Biochemist: The target is a DUF1963 domain-containing protein from Bacteroidaceae: MENVYNELFIARQKSLQFAISEHDEQSGSRIGGYAPAYFDDEKIAEHDLQEYVYYISIGADLLPNILGSEISIFIPKDFRAYNRNCAYPHFPLKCIMHTPSLRGKNEAICNKYIMSKQLVSKGINNDIEEVEDVDNPDEILLEPIYGNKIGGTPALLQDEQSYYTELEKDKYVFVMQFDESSYLRNQVVGNEPFNHGIIYFFGRFEDCNLVDFIGGFWQN

The starting nanobody, numbered sequentially, is: EVQLVESGGGLVQPGGSLRLSCAASGRSIHAFDLAWYRQAPGKGRELVAGILKDRSTYYADSVKGRFTISRDNAKNTLYLQMNSLRPEDTAVYYCAAVTVAKSWGFGTDESSYEYWGQGTLVTVSS

This is the structural model for those sequences.
């Protein structure tokens, strides 16, 4: 646990990379469809999730530093990212840490636009990719790892440092990115919420454990 | 909006080399499958080479061993290195991009591509 924490979130030379599986599961890390049964309790859903639908869950199968909790991410109904400056503290996603549960039945927050699929680990690997330099074939260039990953460093699509200002004030550090290029064929009905871009998520750690998790910004 | 702009075309003698560039703007190309097409005078547009977002490549038989497609995601640019040029390589060369992944065998039709450049002329002549 401390070794994984230091590797992914302190040294940041490696990241846990993950993919959307062709298969679905009733528990653990998932995307689309029904939220975890924790949210079948109408008092919980009505209090925080009015006008939201389920998006993504991240569990201990992908992020072991959450003390057996689960994170569920919710997206506004009919959301599409038209605004260039959806960024913390006004990022529209809601992220809730909660006790893990199996797939639930709450129709009011069900995501009918994204087909439900399991998220699966591709393992902890180097957070950079070596590629041949087109101009100097005997040399190797280093590219960041795009795609879905936990830990490492954010693979920014534009060098825009202003997104970090409020996050840094509140002591948030990078935790995860989700790349919409990873959706399976025909998984999304209609438009992708973030226009085929990357969403960057941040959090705060106490004693090597994640205690807070929020959406930071997106790019495409 | 995604825009693609080709450059690097020109007049070259047979056996010579050219490098074409396609600069993208508006969005990052990291998530796109990319291709070069060409159109000779009086002929249809034909696929020359493709490179997927995972960097897998393929080439038309007529250019294998002579042309190399590559991408630089950090510079948002697609390239085509053309060596050992022949008069039959004379054409307007276009870059193309698509966001929705298709299998390689099904995605060679030009109608599959969402974005196109305006083209750059390559003339191979004595």
């Amino acid at each position: 646990m401390e070794n994984v924490y230091n590797e992914l979130f302190i040294a940041r030379q490696k990241s846990l990379q993950f993919a959307i599986s062709e298969h679905d599961e009733q528990s653990g890390s998932r995307i689309g469809g029904y939220a975890p049964a924790y949210f079948d309790d109408e008092k919980i859903a009505e209090h925080d999730l009015q006008e939201y639908v389920y998006y993504i869950s991240i569990g201990a199968d992908l992020l072991p530093n959450i003390l057996g909790s689960e994170i569920s991410i919710f997206i506004p109904k009919d959301f599409r990212a038209y605004n260039r400056n959806c960024a913390y503290p006004h990022f529209p996603l809601k992220c809730i840490m909660h006790t893990p549960s199996l797939r639930g039945k709450n129709e009011a927050i069900c995501n009918k636009y994204i087909m439900s699929k399991q998220l699966v680990s591709k393992g902890i690997n180097n957070d950079i990719e070596e590629v041949e330099d087109v101009d100097n074939p005997d040399e190797i260039l280093l590219e960041p790892i795009y795609g879905n990953k936990i830990g490492g460093t954010p693979a920014l699509l534009q060098d825009e440092q202003s997104y970090y200002t409020e996050l840094e004030k509140d002591k948030y550090v990078f935790v995860m990115q989700f790349d919409e290029s990873s959706y399976l064929r025909n998984q999304v009905v209609g438009n992708e919420p973030f226009n085929h871009g990357i969403i960057y998520f941040f959090g705060r750690f106490e004693d090597c454990n994640l205690v807070d998790f929020i959406g930071g910004f997106w790019q495409n | 909006e995604v825009q693609l702009v080709e450059s690097g075309g020109g007049l070259v003698q047979p056996g010579g080399s050219l490098r074409l560039s396609c600069a993208a703007s508006g969005r990052s190309i990291h998530a796109f499958d990319l291709a070069w097409y060409r159109q000779a005078p009086g002929k249809g547009r034909e696929l020359v080479a493709g490179i997927l977002k995972d960097r897998s490549t393929y080439y038309a038989d007529s250019v294998k061993g002579r042309f190399t497609i590559s991408r630089d995601n950090a510079k948002n640019t697609l390239y085509l290195q053309m060596n050992s040029l022949r008069p039959e390589d004379t054409a307007v060369y276009y870059c193309a991009a698509v966001t929705v992944a298709k299998s390689w065998g099904f995605g060679t039709d030009e109608s599959s591509y969402e974005y196109w450049g305006q083209g750059t002329l390559v003339t191979v002549s004595s």

Structural biologist: Every structure and change in binding here is computed, not measured.

Biochemist: Does the nanobody bind better or worse with R55->M, in CDR2?

Structural biologist: Worse, by prediction. Neither version has a reliable pose, so contacts can't say why. The start remains the template, our best design so far.

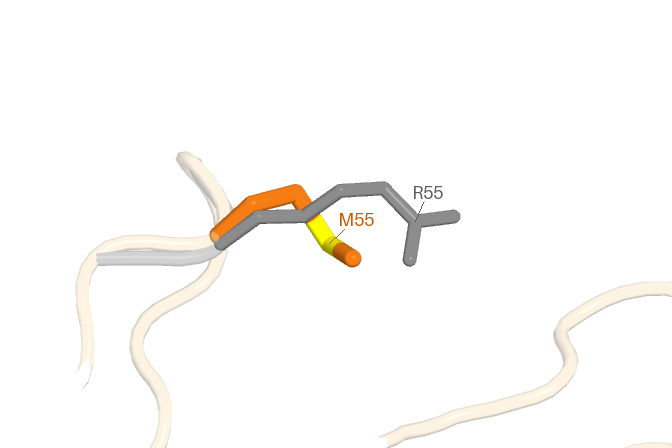
R55->M, old binder overlaid on the new pose, with the old side chain gray, the new orange and no target residue (otherwise blue) near enough to draw. These views use one predicted model apiece and draw its polar contacts as dashes; only those that persist from model to model count as bonds in the text.

Biochemist: True or false: H30->M, in CDR1, weakens binding.

Structural biologist: True, it is predicted to bind less well. The placement is still too uncertain to interpret.

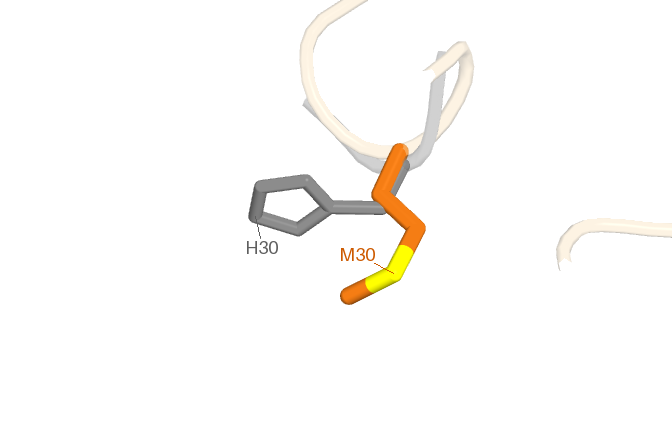
H30->M, old binder overlaid on the new pose, with no target residue nearby.

Biochemist: What is your estimate for H30->F + A31->H?

Structural biologist: The pair weakens binding, by this estimate. Both CDR1 side chains grow, but there is no dependable pose, and their effects can't be separated.

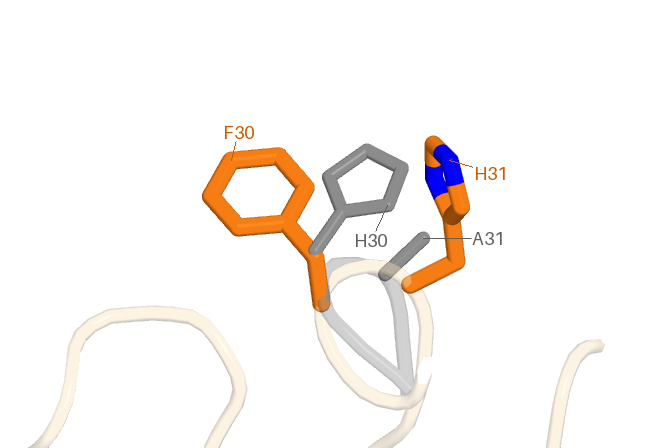
H30->F + A31->H, old binder overlaid on the new pose, with no target residue nearby.

Biochemist: Is it a worse binder after R55->L?

Structural biologist: Yes, as modelled. Like methionine, leucine removes a positive charge, which may matter, though no trustworthy contacts confirm it.

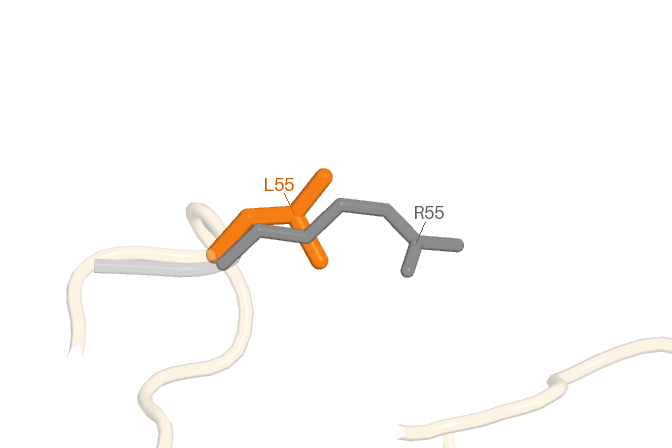
R55->L, old binder overlaid on the new pose, with no target residue nearby.

Biochemist: I'm considering ordering T99->L, in CDR3. Better or worse?

Structural biologist: Far better; predicted binding improves greatly. The nanobody now takes a well-defined pose, with L99 against the target's H196. A larger, nonpolar side chain plausibly covers that ring better than threonine can. This becomes the template.

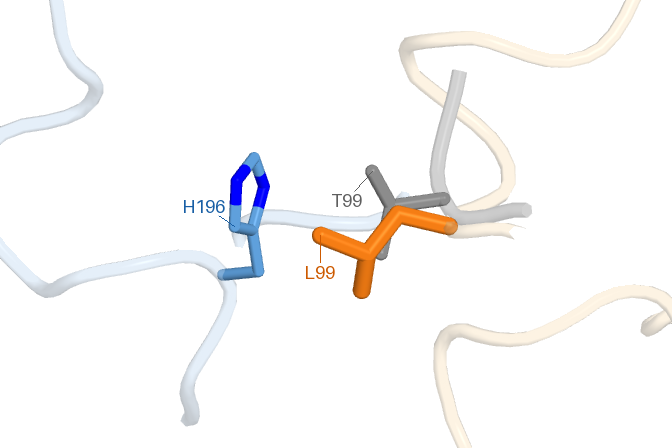
T99->L with target H196.

Biochemist: True or false: with G26->P + W104->Y, it no longer binds as well as the template.

Structural biologist: False; it is predicted to bind better, and both replacements carry forward. In CDR1, G26's backbone hydrogen bond to target R84 gives way to a proline grazing target Q158, and binder R27 loses its hydrogen bond to the backbone of target H196. In CDR3, either ring at 104 only brushes target R185. These contacts don't explain the gain. Proline may stiffen its loop, but this step can't apportion credit.

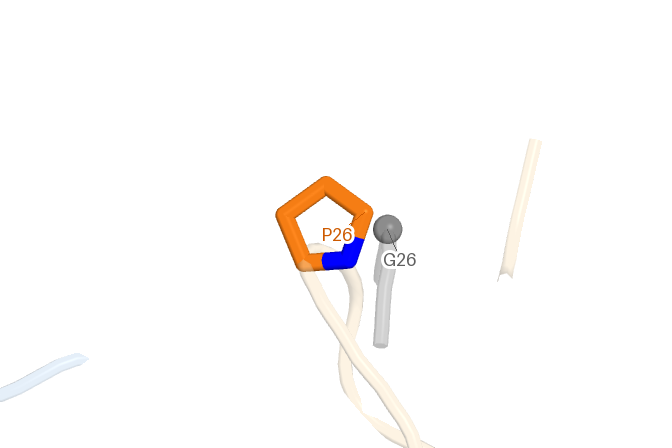
G26->P, with no target residue near enough to draw.

Biochemist: Would H30->R strengthen, weaken or preserve binding?

Structural biologist: Weaken it sharply, by this estimate. H30 rests against target L157 and I198 and hydrogen-bonds to target D179. Arginine keeps that packing, forms a salt bridge with D179 and hydrogen-bonds to target S181. However, binder K53 loses its hold on S181, and binder R55 leaves target V131. New contacts with target H196 and D133 apparently don't compensate. I infer that the longer side chain unsettles its neighbours.

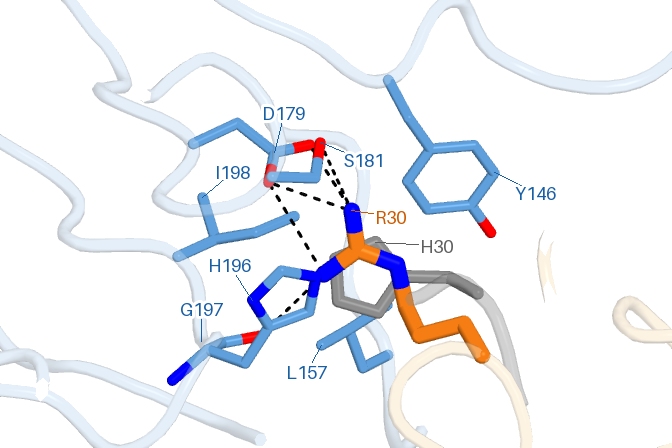
H30->R among target residues including L157, D179, S181 and I198.

Biochemist: Is binding worse after S28->Y, in CDR1?

Structural biologist: Yes, far worse in the prediction. S28 lies against target L157 and makes a backbone-to-backbone hydrogen bond with target N220. With tyrosine, no convincing pose remains. Such a close approach probably leaves no room for a ring.

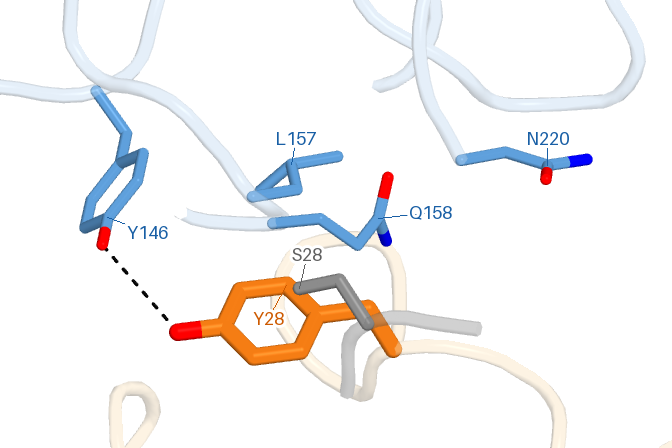
S28->Y with target Y146, L157, Q158 and N220.

Biochemist: Does K102->Y, in CDR3, bind better or worse than the template?

Structural biologist: Better; computed binding improves. Lysine has no stable partner, whereas tyrosine settles against target H196, which binder L99 also contacts. An aromatic ring likely suits that histidine better than a flexible, charged chain. This is the new template.

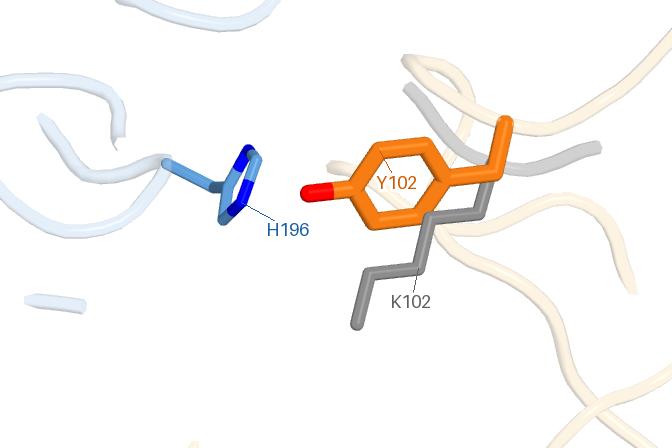
K102->Y with target H196.

Biochemist: True or false: S28->R binds less well.

Structural biologist: True, and the predicted loss is large. Arginine still touches target L157, but the backbone bond to target N220 disappears and the pose shifts. Binder R27 trades target N195 and N220 for H196, while binder H30 loses target L157 and meets Y146. As with tyrosine, size seems the problem.

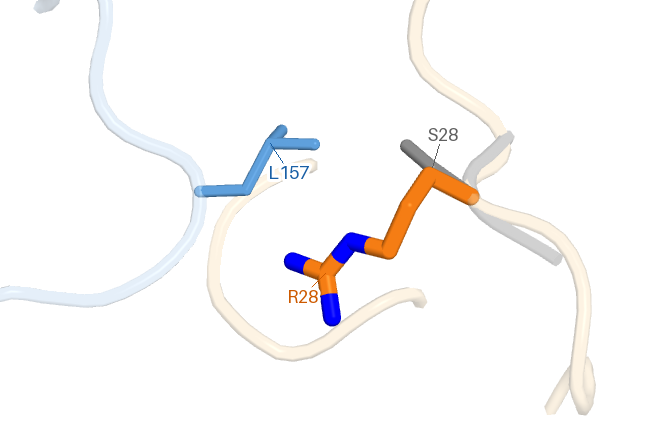
S28->R with target L157, old binder overlaid on the new pose.

Biochemist: What is your best estimate for R27->Y, in CDR1?

Structural biologist: Much weaker predicted binding. R27 hydrogen-bonds to the backbone of target N195 and leans on target N220; tyrosine keeps only the latter contact. Binder S28 also loses its bond to N220, and binder Y102 leaves target H196, although framework Y79 reaches target V134. The arginine's bond may help position both loops.

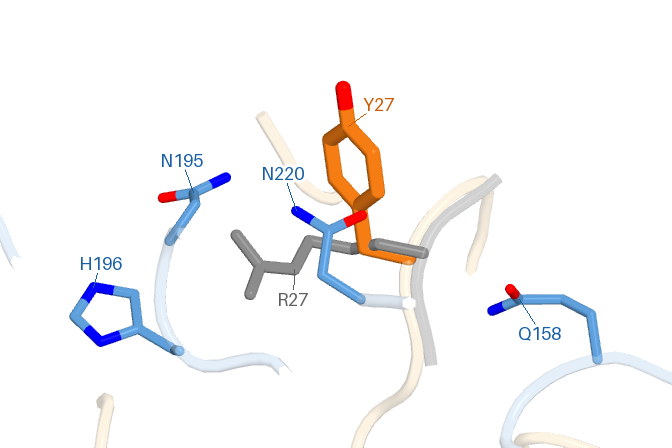
R27->Y with target Q158, N195, H196 and N220.

Biochemist: Is it a worse binder after P26->G + R55->G?

Structural biologist: Yes, far worse as modelled, with no reliable pose left. In the template, P26 grazes target Q158, while R55 forms salt bridges with target E129 and E143 and lies against target V131. Glycines remove those side chains and may loosen both loops, but this step alone can't divide the blame.

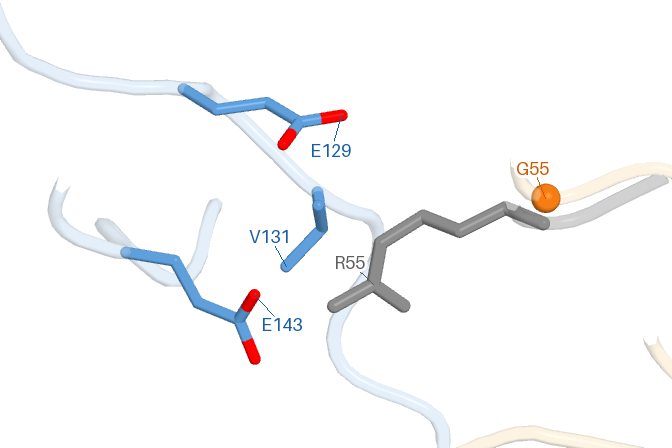
R55->G with target E129, V131 and E143, the variant overlaid on the earlier pose.

Biochemist: If I order H30->K, should I expect better or worse binding?

Structural biologist: Expect far worse. Histidine's fit against target L157, I198 and D179 gives way to an uncertain pose. Lysine, like arginine, could pair with the aspartate, so charge seems insufficient. A compact ring that both packs and hydrogen-bonds may be what matters.

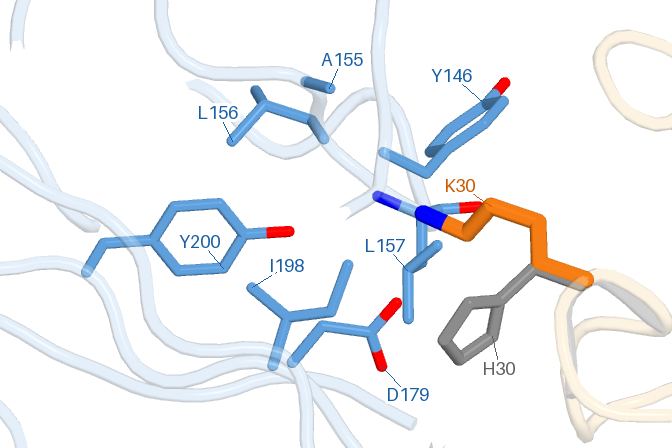
H30->K near target residues including L157, D179 and I198, the variant overlaid on the earlier pose.

Biochemist: True or false: Y104->P falls short of the template.

Structural biologist: True, by a wide predicted margin. Tyrosine only skims target R185, and proline has no consistent contact. Yet binder V100 also comes off target S181, and binder Y102 off target H196, suggesting that proline distorts CDR3.

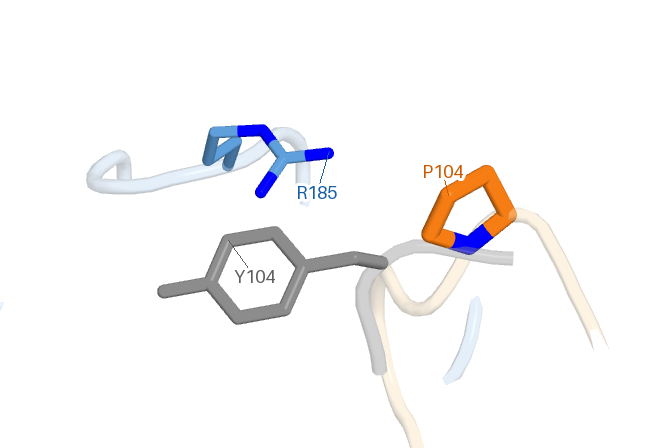
Y104->P with target R185.

Biochemist: Does R55->G alone strengthen, weaken or preserve binding?

Structural biologist: Weakens, by this estimate. The contacts with target E129, E143 and V131 vanish, as does binder N73's backbone bond to E143. Framework R19 gains a bond to the backbone of target V134, and framework K75 pairs with target D133 and D135, without making up the loss. The drop is smaller than with P26->G included, which suggests the proline helps.

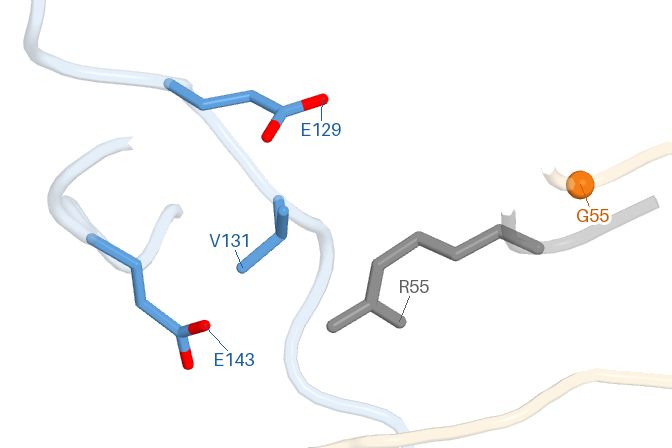
R55->G with target E129, V131 and E143.

Biochemist: Is the binder worse after R27->L?

Structural biologist: Yes, predicted binding falls steeply. Leucine still meets target N220, but its side chain can't hydrogen-bond to target N195. As with tyrosine, binder S28 loses its bond to N220 and binder Y102 leaves target H196, so packing alone appears inadequate here.

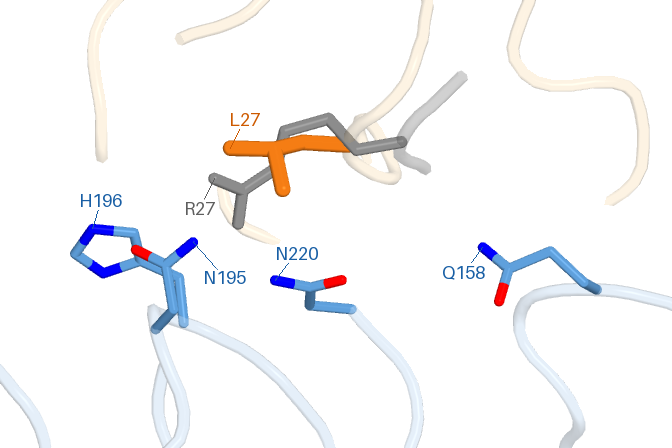
R27->L with target Q158, N195, H196 and N220.

Biochemist: Which variant ranks highest overall?

Structural biologist: The one with G26->P + T99->L + K102->Y + W104->Y, predicted to bind far better than the start, through a confidently modelled interface: EVQLVESGGGLVQPGGSLRLSCAASPRSIHAFDLAWYRQAPGKGRELVAGILKDRSTYYADSVKGRFTISRDNAKNTLYLQMNSLRPEDTAVYYCAAVLVAYSYGFGTDESSYEYWGQGTLVTVSS

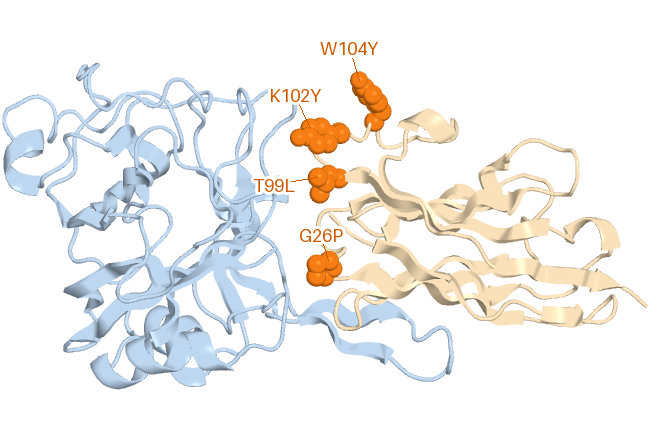
The final complex, target pale blue and binder pale orange, with side chains that differ from the start as orange spheres.

Biochemist: What does this target want from a binder?

Structural biologist: The predictions favor nonpolar and aromatic packing around target H196, supplied by binder L99 and Y102. In CDR1, they favor arginine at 27 to reach the backbone of target N195, a small serine at 28 beside target L157 and N220, histidine at 30 against target L157, I198 and D179, and probably proline at 26. In CDR2, they favor arginine at 55 facing the target's acidic E129 and E143. Binder K53 and V100 at target S181, and framework contacts such as R19 with target D135, extend the interface, though no step varies them.

They disfavor bulk at binder position 28, losing the hydrogen bond at 27 or the charge at 55, long cationic or purely nonpolar side chains at 30, and proline at 104.